Tuning a nanobody against the toxin RelE

The target was the addiction module toxin RelE from the Patescibacteria group, possibly just one domain of it. The site was a mostly helical surface combining hydrophobic side chains with polar and charged ones.

Target sequence: MEIEYHRNFKKTFRKRDKKIQSRFFERLSVFMENQFHYSLNNHALTGKFKGVRSFDITGDVRVHYEQVGDVIVLINIGTHSELY

Starting nanobody: EVQVVESGGGLVQPGGSLRLSCAASGFSLSDKYVWLGWYRQAPGNQHERVAIINYKDFTKYPDSVKGRFTISRDNAKNTGYLQMNSLKSEDTAVYYCAAVDLVTLRGPYWGQGTQVTVSS

Predicted complex (target, then binder):
Amino acid sequence: MEIEYHRNFKKTFRKRDKKIQSRFFERLSVFMENQFHYSLNNHALTGKFKGVRSFDITGDVRVHYEQVGDVIVLINIGTHSELY
Amino acid sequence: EVQVVESGGGLVQPGGSLRLSCAASGFSLSDKYVWLGWYRQAPGNQHERVAIINYKDFTKYPDSVKGRFTISRDNAKNTGYLQMNSLKSEDTAVYYCAAVDLVTLRGPYWGQGTQVTVSS
């Protein structure tokens, strides 16, 4: 499993405050330990987001990603209202 | 400049042992959110991850090597290790060390690889 960061992810990540950025690294570490750890609420999205998965950073902040083989591509981070 | 350099590969008989080293420079293996992994590739195959360790000493192994391989790190030497015991012919591959510091938002830094050959 390898992590890649989409240009859009880097852009939206820089907009998050330091607490959210720090929480993201904690949650990414959990993800790398166990991609489907229950606390991540990792799930596939549907409709216009078909092919995208989501996992939780906080109660409201999410990360969207795609998986291509063994590669995890992080594509966006934001609040529910910012993402959807 | 971030680098990792593998060493310790060689020829060994079945049932034998080898210890691979991964010398890191440009970053610290003990930094928060740093991960180190060992991967292997036999001709015609994709990379297989055989061990990972993170800054909290979480480790994980696939079933193919669990109980035979042990990943570790020595923070004072900034070096990771892969102890490989009870080696089998199917362990023959080029072994790669890869490191990532999650806070950089970059992909892994790969070494150039070290050959391990298990043969009578």
């Amino acid at each position: 499993m390898e992590i890649e960061y989409h240009r859009n992810f880097k852009k939206t990540f820089r907009k998050r405050d330091k607490k959210i950025q720090s929480r993201f690294f904690e949650r990414l570490s959990v993800f790398m330990e166990n991609q489907f750890h229950y606390s991540l609420n990792n799930h596939a999205l549907t409709g216009k987001f078909k092919g995208v998965r989501s996992f939780d950073i906080t109660g409201d902040v999410r990360v969207h990603y795609e998986q291509v083989g063994d590669v995890i591509v992080l594509i966006n981070i934001g609040t529910h209202s910012e993402l959807y | 400049e971030v680098q990792v350099v593998e060493s310790g590969g060689g020829l060994v008989q079945p049932g034998g042992s080898l210890r691979l080293s991964c010398a890191a420079s440009g970053f610290s293996l003990s930094d928060k959110y740093v991960w180190l992994g060992w991967y292997r590739q036999a001709p015609g195959n994709q990379h297989e991850r055989v061990a990972i360790i993170n800054y909290k000493d979480f480790t994980k192994y696939p079933d193919s090597v669990k109980g035979r391989f042990t990943i570790s790190r020595d923070n004072a030497k900034n070096t990771g290790y892969l102890q490989m015991n009870s080696l089998k012919s199917e362990d023959t591959a080029v072994y790669y060390c890869a490191a990532v510091d999650l806070v950089t938002l970059r992909g892994p830094y790969w070494g150039q690889g070290t050959q391990v050959t298990v043969s009578s």

Every structure and binding change here was predicted by computer, and none was observed experimentally. Numbering is sequential along each chain, with no antibody scheme applied.

Initially, the binder's CDR1 placed Y33 against target F25 and E26, and W35 against target S29, M32 and E33. In CDR2, K56, F58 and K60 gathered around target E33. In CDR3, L102, V103 and L105 covered target Y5, F13, F25, L28 and M32. All mutations below are in the binder.

K56R left the predicted hold on the target tighter than at the start. Arginine kept the salt bridge to target E33, while neighboring binder Y55 gained a hydrogen bond and packing with target S29. The broader charged group may have settled the loop against the helix. R56 was carried forward.

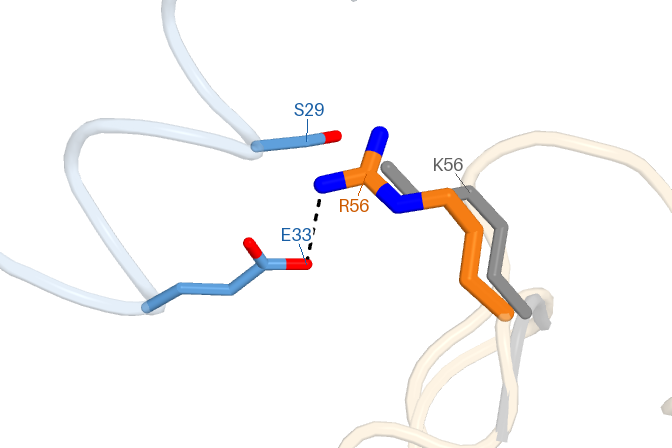
K56R near target S29 and E33, with the old side chain gray, the new one orange and target residues blue. Only one of the repeated predictions is pictured each time, with dashes for its possible hydrogen bonds; the text goes by what most predictions agree on, which may be fewer bonds.

With Y33W+L102I in place, predicted binding fell far below the best design so far. Y33 had rested on target F25 and E26, and L102 on target L28 and M32, but the variant could not be placed reliably. Either the larger ring or the altered branching might have fitted badly, and both mutations were dropped.

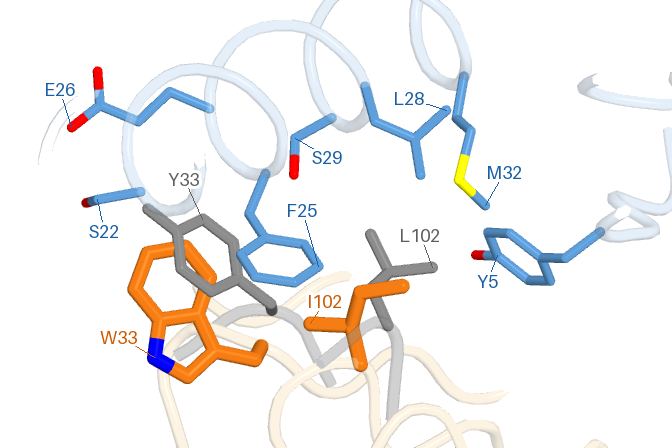
Y33W+L102I laid onto the earlier pose, near target F25, E26, L28 and M32.

The binder with F58W was expected to bind far less avidly than the best design so far. Phenylalanine had lain against target E33. Tryptophan gave no trustworthy complex, so the contacts could not explain the drop, and F58 stayed.

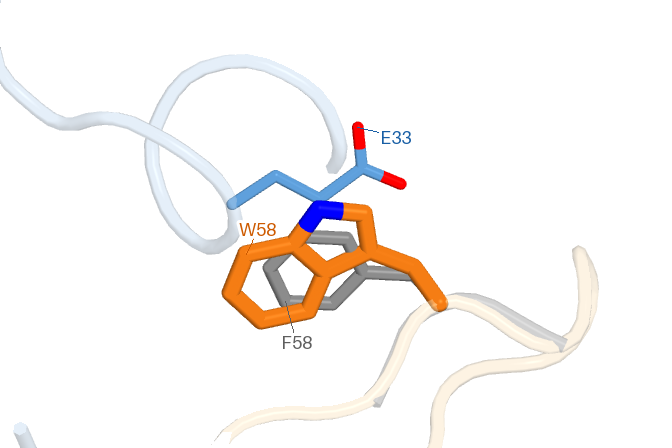
F58W laid onto the earlier pose, beside target E33.

Following W35E, the target was predicted to be bound far worse, with no dependable binding geometry. Glutamate probably gave up the broad ring contact with target S29, M32 and E33 while bringing like charges together. W35 was retained.

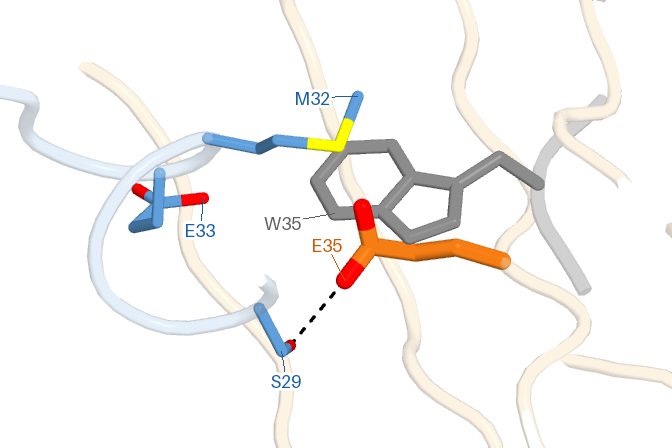
W35E with target S29, M32 and E33.

K60V came out as a probable large impairment and was discarded. The lysine had originally hydrogen bonded to the backbone of target E33, but only grazed that residue in the best design so far. The variant's placement was uncertain, and so faint a contact does not explain the loss.

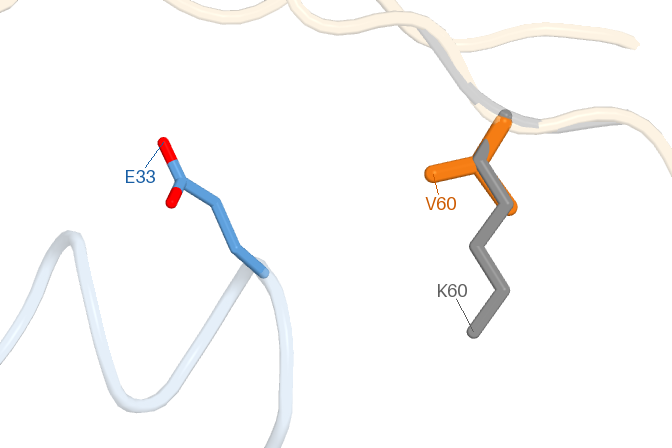
K60V laid onto the earlier pose, near target E33.

For V103T, the computed call on binding was favorable. Threonine sat against target F25 as valine had, while binder L105 lost its contact with that ring. Threonine adds a hydroxyl to a valine-like shape, but the contacts offered no clear reason for the gain. T103 joined R56 in the best design so far.

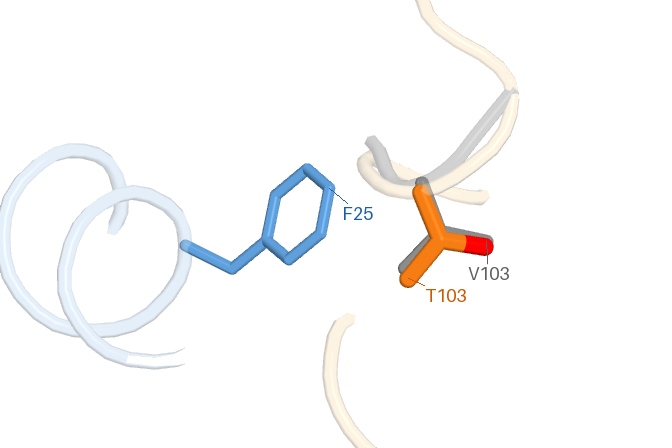
V103T beside target F25.

F58W, now tried with T103 present, left the predicted hold about as it was. Tryptophan leaned on target E33 just as phenylalanine had, and was not adopted. The contrast with its earlier result suggests that its effect depended on the surrounding sequence.

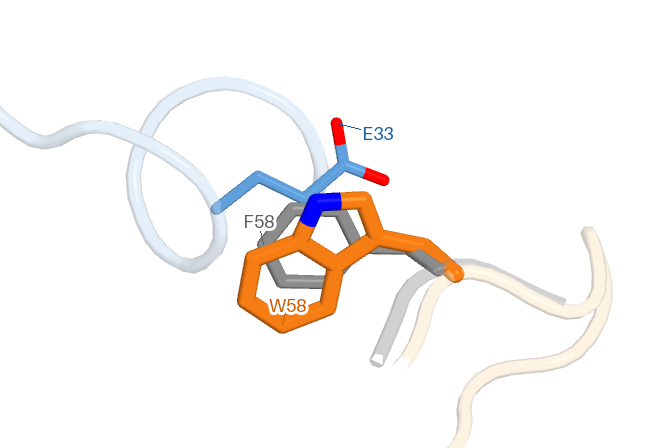
F58W beside target E33.

With Y33A in place, modelled binding fell sharply, and no reliable complex emerged. A methyl group presumably could not replace the ring that had covered target F25 and E26, so tyrosine stayed.

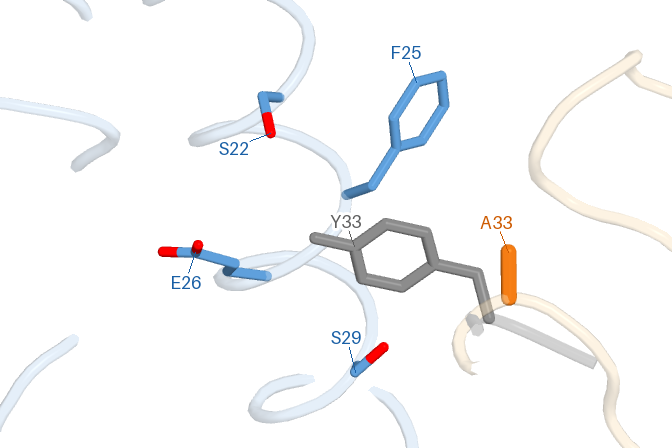
Y33A laid onto the earlier pose, near target S22, F25, E26 and S29.

The Y33R variant was expected to bind far less avidly and was rejected. Arginine might in principle have paired with target E26, but no convincing arrangement appeared. Charge seemed a poor substitute for tyrosine's fit against target F25 and E26.

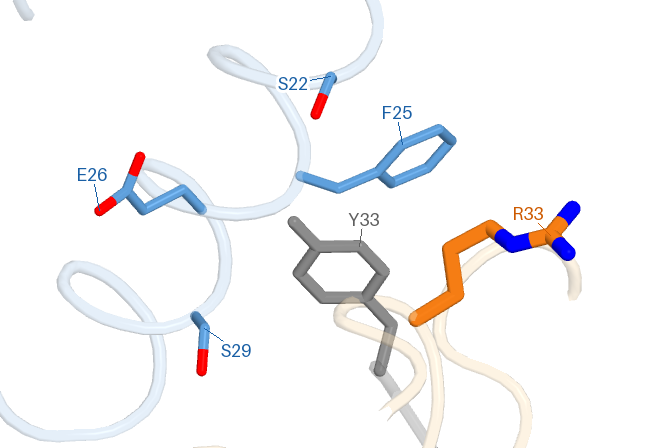
Y33R with target S22, F25, E26 and S29.

Following F58Y, the target was predicted to be bound worse than by the best design so far. The ring still met target E33 and added a hydrogen bond to its backbone. Perhaps that bond did not repay the cost of taking the hydroxyl out of water. The mutation was dropped.

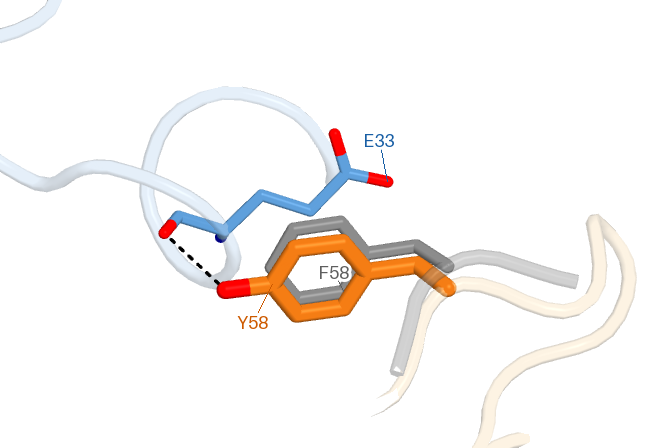
F58Y beside target E33.

W35K was a probable large impairment, and the binder's position was left unresolved. Lysine could have complemented target E33, yet fared badly as glutamate had. This suggests that tryptophan's wide surface across target S29, M32 and E33 mattered more than charge, and it stayed.

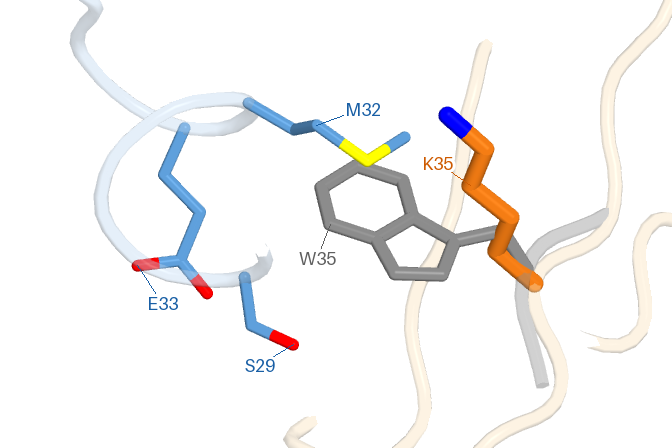
W35K laid onto the earlier pose, near target S29, M32 and E33.

R106K was evaluated for binding, and the computed call was roughly neutral. Both side chains at this CDR3 position only brushed target Y5, consistent with a conservative swap at the interface's edge. Arginine was kept.

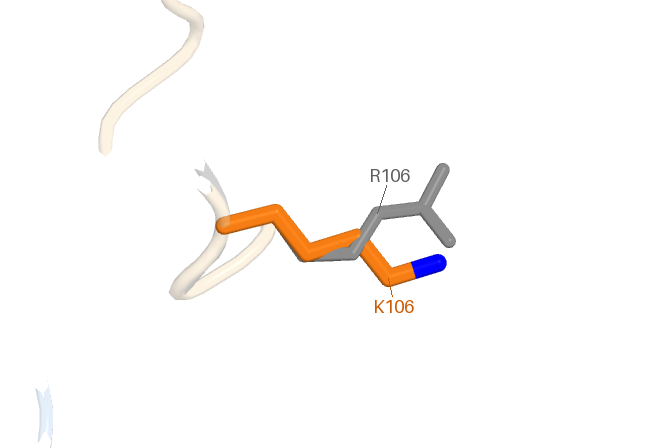
R106K, with no target residue close enough to be drawn.

F58W+D101L left the predicted hold tighter than in the best design so far. W58 maintained the contact with target E33, and CDR3 position 101 had no steady target contact before or after. However, binder L102 and L105 both gained packing against target F25. Since F58W alone had been neutral in this background, D101L may have helped by reshaping CDR3, though it was never tested without W58. Both were carried forward.

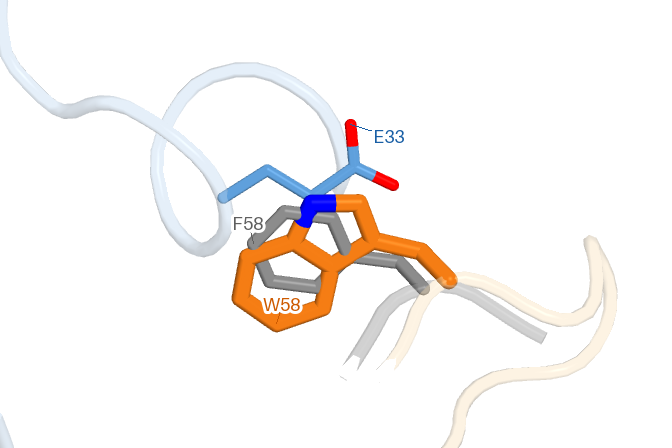
F58W, from F58W+D101L, beside target E33.

With L105F in place, predicted binding fell. Leucine had touched target Y5, K10, F13 and F25, and phenylalanine reached all of these plus target F9. The rigid ring may have suited this aromatic patch less well despite touching more of it, and leucine remained.

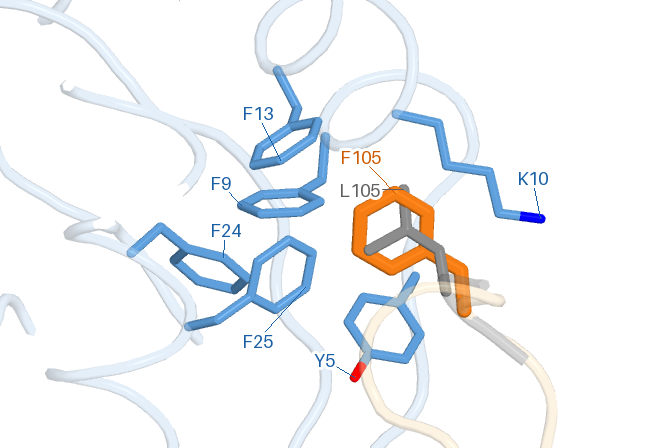
L105F among target Y5, F9, K10, F13, F24 and F25.

The binder with Y33A+R56K was expected to bind far less avidly. Alanine lost touch with target F25 and E26. Lysine preserved the salt bridge to target E33, but binder Y55 lost its hydrogen bond and packing with target S29. Given the earlier single mutations, both changes plausibly contributed, and neither was kept.

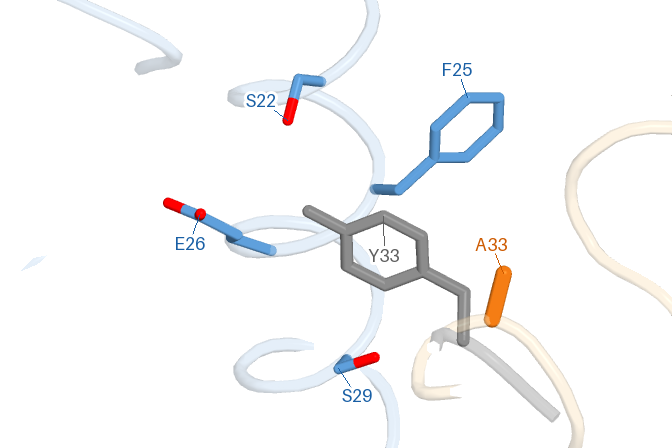
Y33A, from Y33A+R56K, with target S22, F25, E26 and S29.

Following Y33K, the target was predicted to be bound far worse. Lysine made no lasting contact where tyrosine had met target F25 and E26, and the binder shifted. Its W35 and Y55 came away from target S29, while its L105 reached target F9. Tyrosine, which was retained, probably helped orient the whole interface.

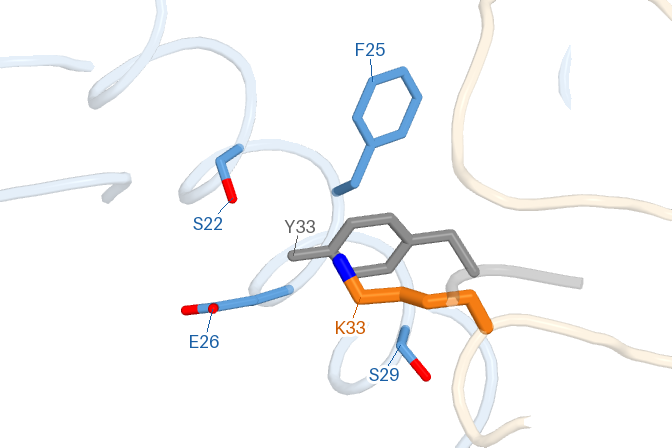
Y33K with target S22, F25, E26 and S29.

Y55V was a probable impairment and was left out. The hydrogen bond and packing with target S29 disappeared, and binder L102 also parted from target F25. Valine, short and lacking a hydroxyl, apparently could not bridge the gap from CDR2.

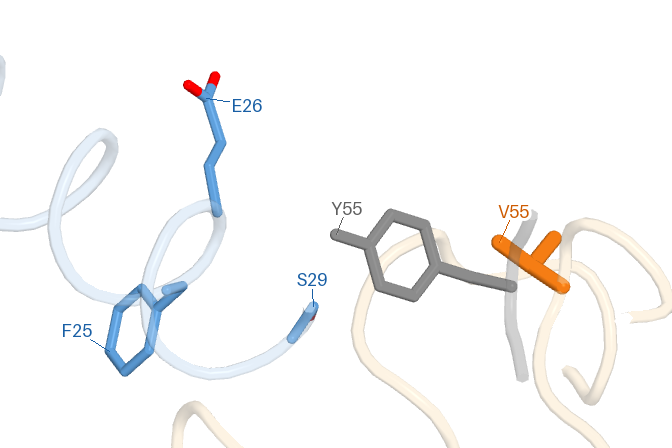
Y55V with target F25, E26 and S29.

The best design overall was K56R+F58W+D101L+V103T. It was predicted to bind far better than the starting nanobody, with a confidently modelled interface.

Final sequence: EVQVVESGGGLVQPGGSLRLSCAASGFSLSDKYVWLGWYRQAPGNQHERVAIINYRDWTKYPDSVKGRFTISRDNAKNTGYLQMNSLKSEDTAVYYCAAVLLTTLRGPYWGQGTQVTVSS

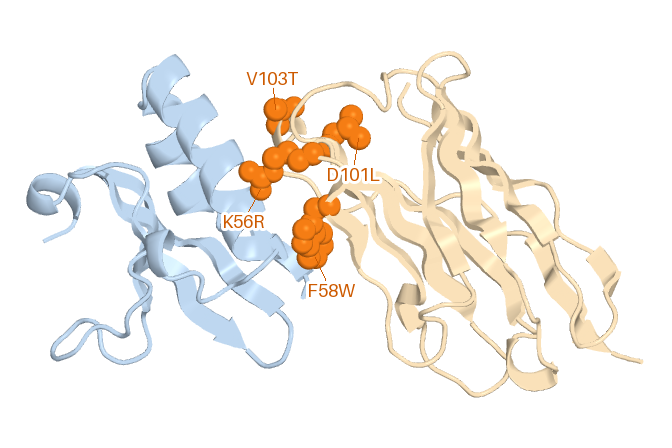
The whole final complex, with the target pale blue, the binder pale orange and side chains that differ from the start as orange spheres.

Against this target, the predictions favored large aromatics in CDR1: tyrosine at 33 over target F25 and E26, and tryptophan at 35 over target S29, M32 and E33. In CDR2, they favored tyrosine at 55 to reach target S29, and arginine over lysine at 56 for the salt bridge to target E33. That glutamate also took a hydrogen bond from binder N54 and packing from position 58, where tryptophan was tolerated only once T103 was present. In CDR3, they favored leucines at 102 and 105 and threonine at 103 around target F25, with binder L101 accompanying W58.

The predictions argued against small or positively charged residues at binder position 33, either charge at 35, valine at 55 or 60, tyrosine at 58 and phenylalanine at 105. An extra hydrogen bond or contact did not by itself improve predicted binding.